Interviewer: The target is a YcnI-like domain-containing protein from Hahella sp. CCB-MM4: MLFSVLTVPAALFVSATVQAHVSVTSKTAFAGSYYEATLAVPHGCDGDDTYKVVMTIPGTFGKVRAIHSSFGPSSIETIMDGETITSYTVTWERSGNVSEADTESYNFGFRTKLPDTPFTSIHFPTVQYCRDDETLEESTSEWVGTAGHDHDSTSDELPAPSLFIYPKRYPGWNQYTVDEHIHDLSVFDDAEIVWFGTSAYSSNPVTMEMIRADGNAGVLEQIHPGSEIWVKY

The starting design is a 75-residue minibinder: ELSPEEEAKLEEKREKFAPYFEEVEKEAEKDSDSDSDADFDFLLILKILSALRKVYPGEEEEDELMNMFFEYLSR

Modelled complex:
């Protein structure tokens, strides 16, 4: 009998997939609001500890200020095209030695005014630099992939940290005009329900079963640009 | 951006359909089951959709009426 016991519980699997990537781990991001973003760096590179992290922030972000980290002072470079800011590069580089092994997790951060671009995913390409504490050999992990649901599954790029920008909302019914294509309705999992015309999406499986059983309602699977939607929170 | 004429026509329609929405809501309250897993607004939306298709089956008219009903719910 070669089929050994599968010992990986579903909860561990879910936790591993969420925690393995360099990611933005912050509160809901509302368009045009002041915001504190936390960049989580949960592990090093191939067993070596992290000594430097370089993040690119789109120039549409306002009033960018790096948060002081355990690495010491940070630096921000503003990249210009004429008088237009195209991006910011934030660098956190440690002044001391790395740890003997990859046993550390790090948080970095910045404060900003979010762009007024509701229903958009914003990517923060991030390069992680690691170092062997004995040999001083360096390596990198490049979290720069922005390919969504492309057909090419052979991409080697690690996914860039991202943040979804929500419109401002209040409890109850909210009306939005969506200027973006929303392929993945899980961005509405914190809503009670989303309606577009006579089609709906909810994260509640009982609600979805009732929609599927109803002869007059349809299942909403995506939202196209120019759509007017109603969302209950 | 509605013109004043377009806004007046929309308000006329709101006044025309408000009693109808109230009547459907009243009927839904009589049928309400307190043990339903869906909230009352959701059940009411399904009931309105069914009723609208019996009376106003046009695609464009249906979308407009559904939007007015969501506005009614948001009051």

Where do they meet?

Designer: Binder helices 2 and 3 cover the target's strand residues Trp173, Trp195 and Trp230, near Glu192 and Lys232. They also reach a target helix bearing Thr207, Met210, Ile211 and Asp214, and loops around Thr198 and Asn216. Every structure and every verdict on binding here is computed rather than measured.

Interviewer: The starting design is our first reference. Binder Glu59, in helix 3, has no lasting target contact. Does E59Q push predicted affinity up or down?

Designer: Neither, it seems, so the reference stays. Gln59 also finds no stable partner, which may be why the charge matters little.

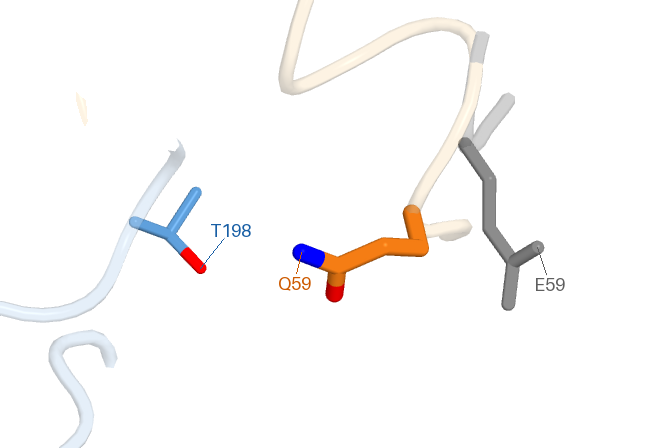
E59Q is shown near target Thr198, with the old side chain gray, the new one orange and the target's residues blue. Only one of the repeated predictions is pictured each time, with dashes for its possible hydrogen bonds; a bond that most other predictions lack is treated as absent in the text.

Interviewer: Binder Phe42, in helix 2, rests against target Ile193, Trp195, Thr207, Met210 and Ile211, while Leu73, in helix 3, meets target Trp173. Estimate whether F42S+L73V improves, impairs or maintains binding.

Designer: It is predicted to impair it. Ser42 reaches only target Ile193, and Val73 loses its contact. Both probably bury less nonpolar surface, though their effects can't be separated.

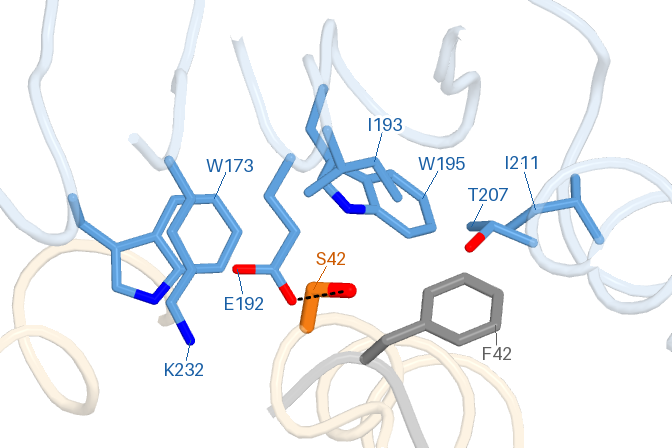
F42S is shown with target residues including Ile193, Trp195, Thr207 and Ile211.

Interviewer: In binder helix 2, Asp39 pairs with target Lys232 near the like-charged Glu192, and Ile45 lies against target Trp173 and Trp195. Is D39P+I45E predicted to be a better binder than the reference?

Designer: No, a far poorer one. Pro39 gives up the salt bridge and only grazes the target. Glu45 still meets both tryptophans and hydrogen-bonds to Trp195, but burying a charge is probably costly. Proline may also disturb the helix.

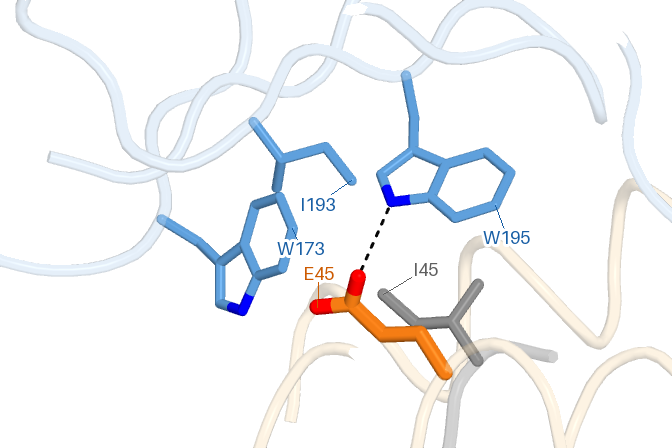
I45E is shown with target Trp173, Ile193 and Trp195.

Interviewer: In binder helix 3, Phe70 touches all three target tryptophans, and Glu71 leans on Trp230. Does the modelled binder bind better with F70L+E71S?

Designer: No, far worse. Both new residues keep the same partners, so those contacts don't explain the drop. Perhaps smaller side chains cover the flat rings less fully.

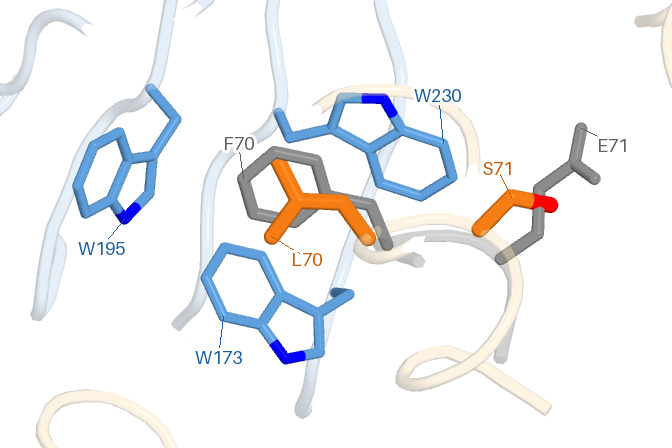
F70L+E71S is shown with target Trp173, Trp195 and Trp230.

Interviewer: Binder Phe42 spans the target's strands and helix, and Ile45 meets target Trp173 and Trp195. Your verdict on F42L+I45A: help, hindrance or neither?

Designer: A predicted hindrance. Leu42 keeps the target helix but loses Ile193 and Trp195, while Ala45 loses Trp173. Being nonpolar seems insufficient without the bulk to reach across.

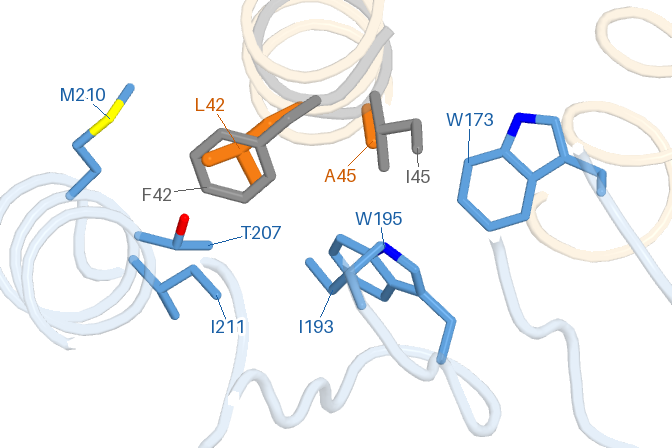
F42L+I45A is shown with target Trp173, Ile193, Trp195, Thr207, Met210 and Ile211.

Interviewer: Binder Glu62, in helix 3, sits against target Thr198. Does E62L move expected affinity up or down?

Designer: Up, and this becomes the reference. Leu62 only brushes Thr198, so contacts don't account for the gain. Removing a charge at the rim or steadying the helix might.

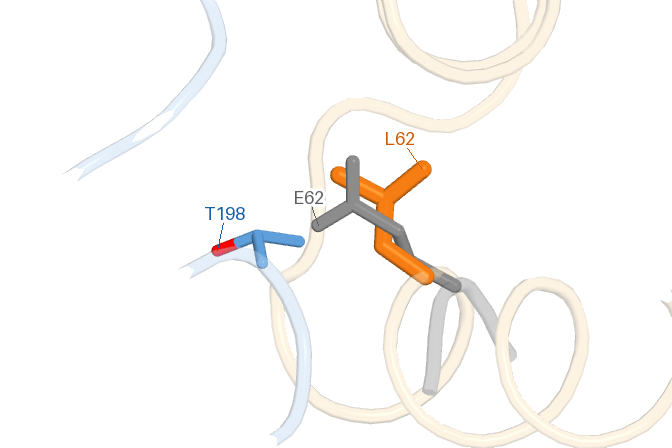
E62L is shown with target Thr198.

Interviewer: In this reference, binder Glu71 and Ser74 of helix 3 both touch target Trp230. Would you expect E71R+S74A to improve, impair or maintain binding?

Designer: I'd expect it to impair binding. Both keep touching Trp230, and Arg71 even adds a salt bridge to target Glu228. The contacts leave the loss unexplained, though exposed salt bridges often contribute little.

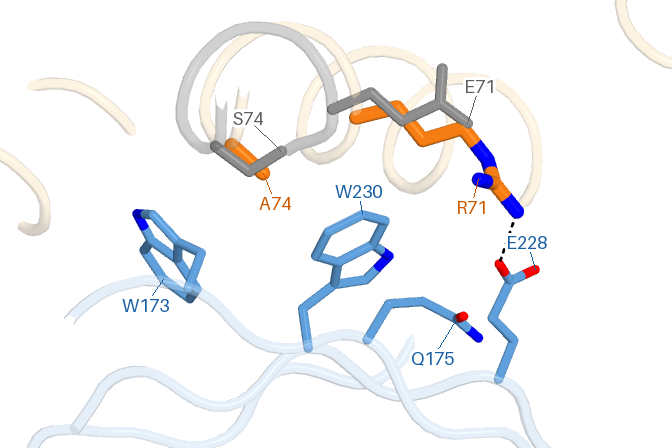
E71R+S74A is shown with target Trp173, Gln175, Glu228 and Trp230.

Interviewer: Binder Leu49, in helix 2, nestles among target Thr198, Asn216 and Ala217. Binder Asp63, in helix 3, skims target Gly197 and Thr198. Is L49N+D63E a better binder in the predictions?

Designer: No, a poorer one. Asn49 hydrogen-bonds to the Asn216 backbone but loses Ala217, and Glu63 settles against Gly197. Binder Phe42 also loses target Trp195. Lost nonpolar packing may outweigh the new bond, but neither replacement is tested alone.

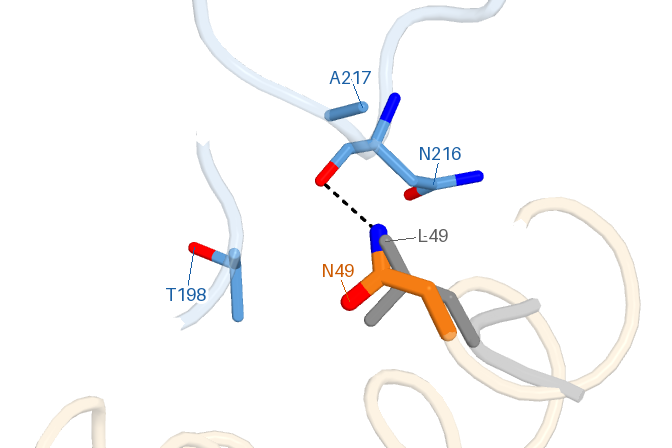
L49N is shown with target Thr198, Asn216 and Ala217.

Interviewer: Binder Ile45 covers target Trp173 and Trp195, and its neighbour Leu46 touches target Trp195 and Asp214. Is computed binding better with I45D+L46N?

Designer: No, far worse. The binder can't be placed reliably, so there are no new contacts to describe. Short polar side chains probably suit this aromatic surface poorly.

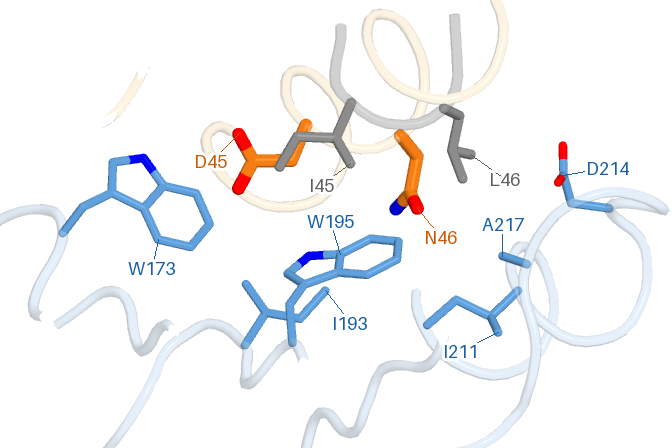
I45D+L46N is laid onto the earlier design's pose, with target residues including Trp173, Trp195 and Asp214.

Interviewer: L49R replaces the binder leucine lying against target Thr198, Asn216 and Ala217. Is this step a help, a hindrance or neither?

Designer: A large predicted hindrance, with no dependable bound arrangement. Arginine is probably too long and polar for that niche, consistent with the earlier loss when asparagine sits there.

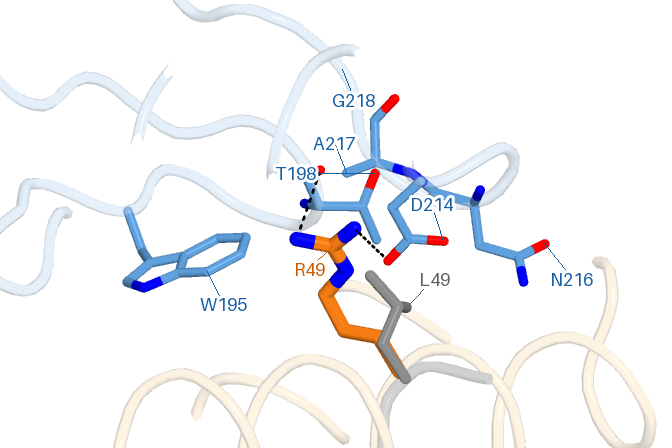
L49R is shown with target residues including Thr198, Asp214, Asn216 and Ala217.

Interviewer: Binder Leu46 meets target Trp195 and Asp214. Does L46M send predicted affinity up or down?

Designer: Down. Met46 keeps both partners and adds target Ala217, so the contacts offer no explanation. Holding flexible methionine still may cost more than it gains.

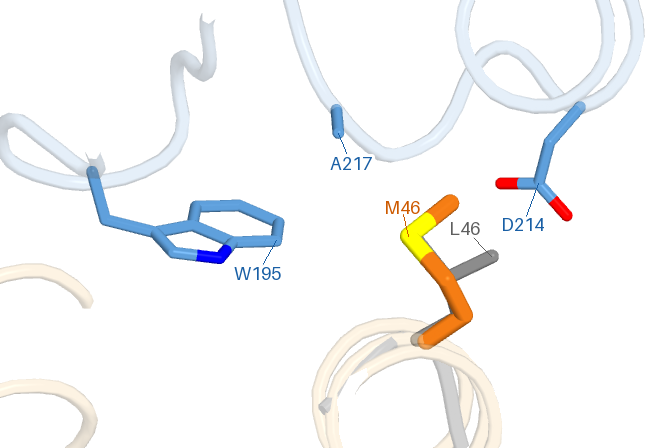
L46M is shown with target Trp195, Asp214 and Ala217.

Interviewer: Take the same leucine, against target Trp195 and Asp214. Estimate whether L46I improves, impairs or maintains binding.

Designer: It impairs modelled binding. Ile46 keeps only Asp214. With methionine also falling short, I infer that leucine's shape matters beyond its hydrophobicity.

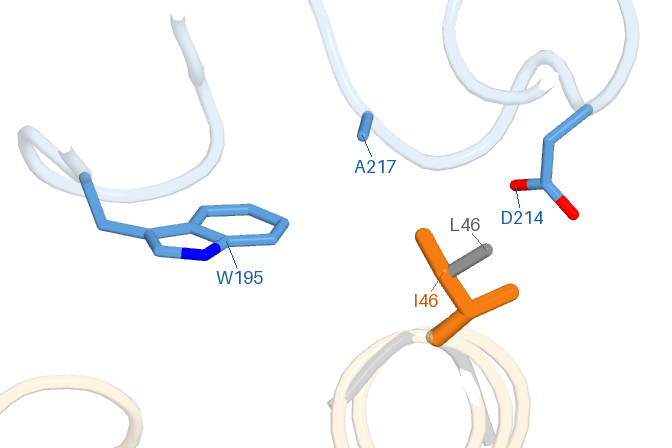
L46I is shown with target Trp195, Asp214 and Ala217.

Interviewer: Binder Arg53, in helix 2, hydrogen-bonds to target Thr198 and the Asn216 backbone, while binder Leu73 touches target Trp173. Is R53A+L73Y expected to outdo the reference?

Designer: No, it is predicted to bind far more poorly, and its placement is uncertain. Alanine can't supply those side-chain hydrogen bonds, and tyrosine may crowd Trp173. Either could be responsible.

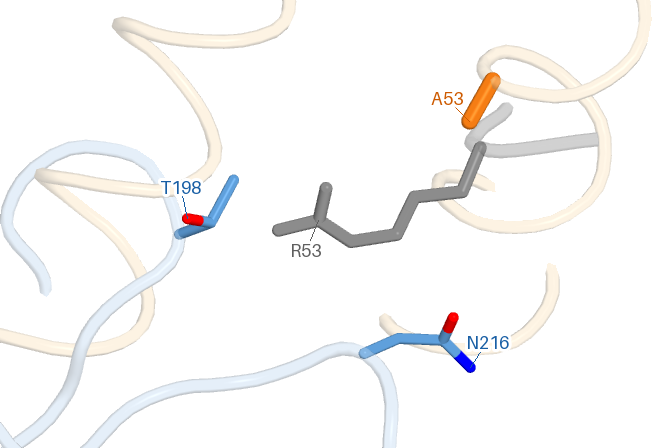
R53A is laid onto the earlier design's pose, with target Thr198 and Asn216.

Interviewer: Binder Leu62 grazes target Thr198, and binder Phe70 meets the three tryptophans. Does L62E+F70W give better predicted binding?

Designer: No, far worse, and no trustworthy pose emerges. Restoring Glu62 undoes an earlier gain, so Trp70 can't take all the blame. It may be too large where leucine is perhaps too small.

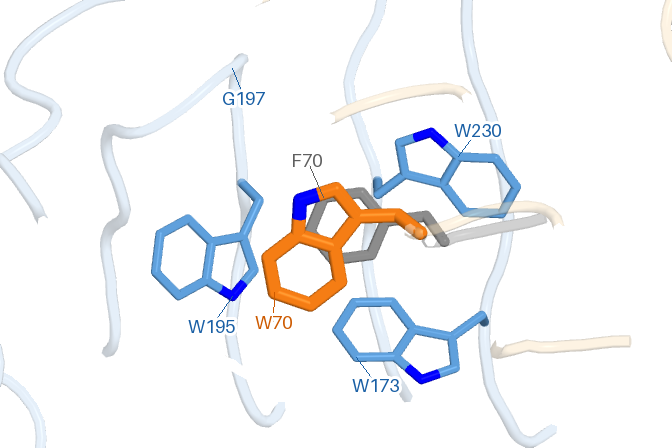
F70W is shown with target Trp173, Trp195, Gly197 and Trp230.

Interviewer: Binder Asp41, in helix 2, hydrogen-bonds to target Trp173 and forms a salt bridge with Lys232. Pro57, in a binder loop, has no regular target partner. Is D41E+P57D a help, a hindrance or neither?

Designer: A predicted help, and it becomes the reference. Glu41 keeps both interactions and now lies against Trp173, despite approaching the target's like-charged Glu192. Binder Met66 also gains target Gly197. Glutamate's extra reach may be the reason, but Asp57, still without a stable contact, could act through the loop.

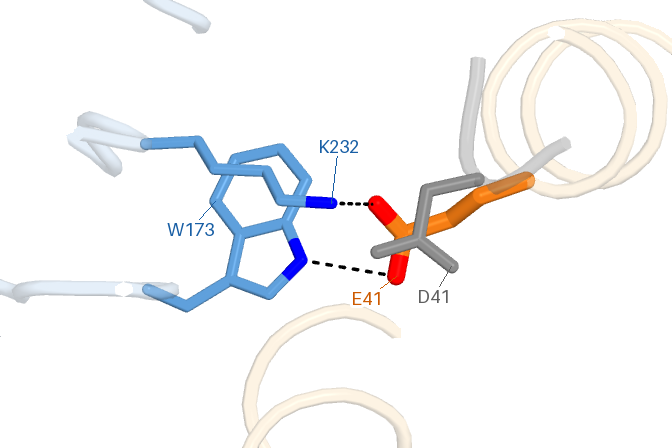
D41E is shown with target Trp173 and Lys232.

Interviewer: Which design is best overall?

Designer: The one carrying D41E+P57D+E62L, predicted to bind far better than the start, with a confidently modelled interface: ELSPEEEAKLEEKREKFAPYFEEVEKEAEKDSDSDSDADFEFLLILKILSALRKVYDGEEELDELMNMFFEYLSR

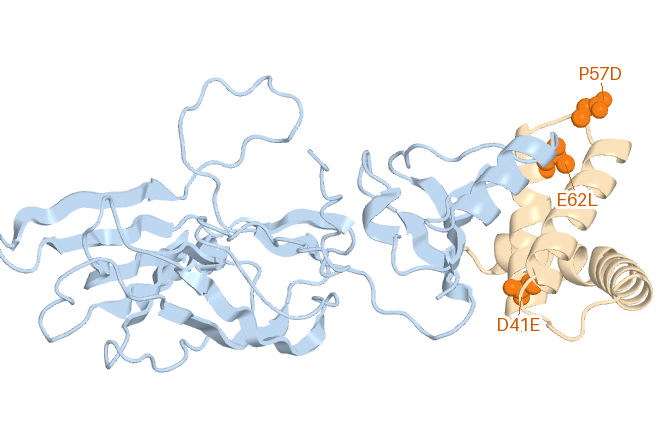
The final complex is shown with the target pale blue, the binder pale orange and the side chains that differ from the start as orange spheres.

Interviewer: What does this target want from a binder?

Designer: The predictions favor a closely fitted nonpolar core. Binder Phe42 bridges the target's strands and helix, while Ile45, Phe70 and Leu73 cover its tryptophans, although the evidence for these comes from paired replacements. Single replacements support leucine at binder positions 46 and 49.

Around that core, they favor Glu41 reaching target Trp173 and Lys232, Arg53 hydrogen-bonding to the target's loops, and leucine over glutamate at binder position 62. They argue against shrinking the core side chains, enlarging Phe70, or putting polar or charged groups at positions 45, 46 and 49. An added hydrogen bond or salt bridge is no guarantee of better predicted binding.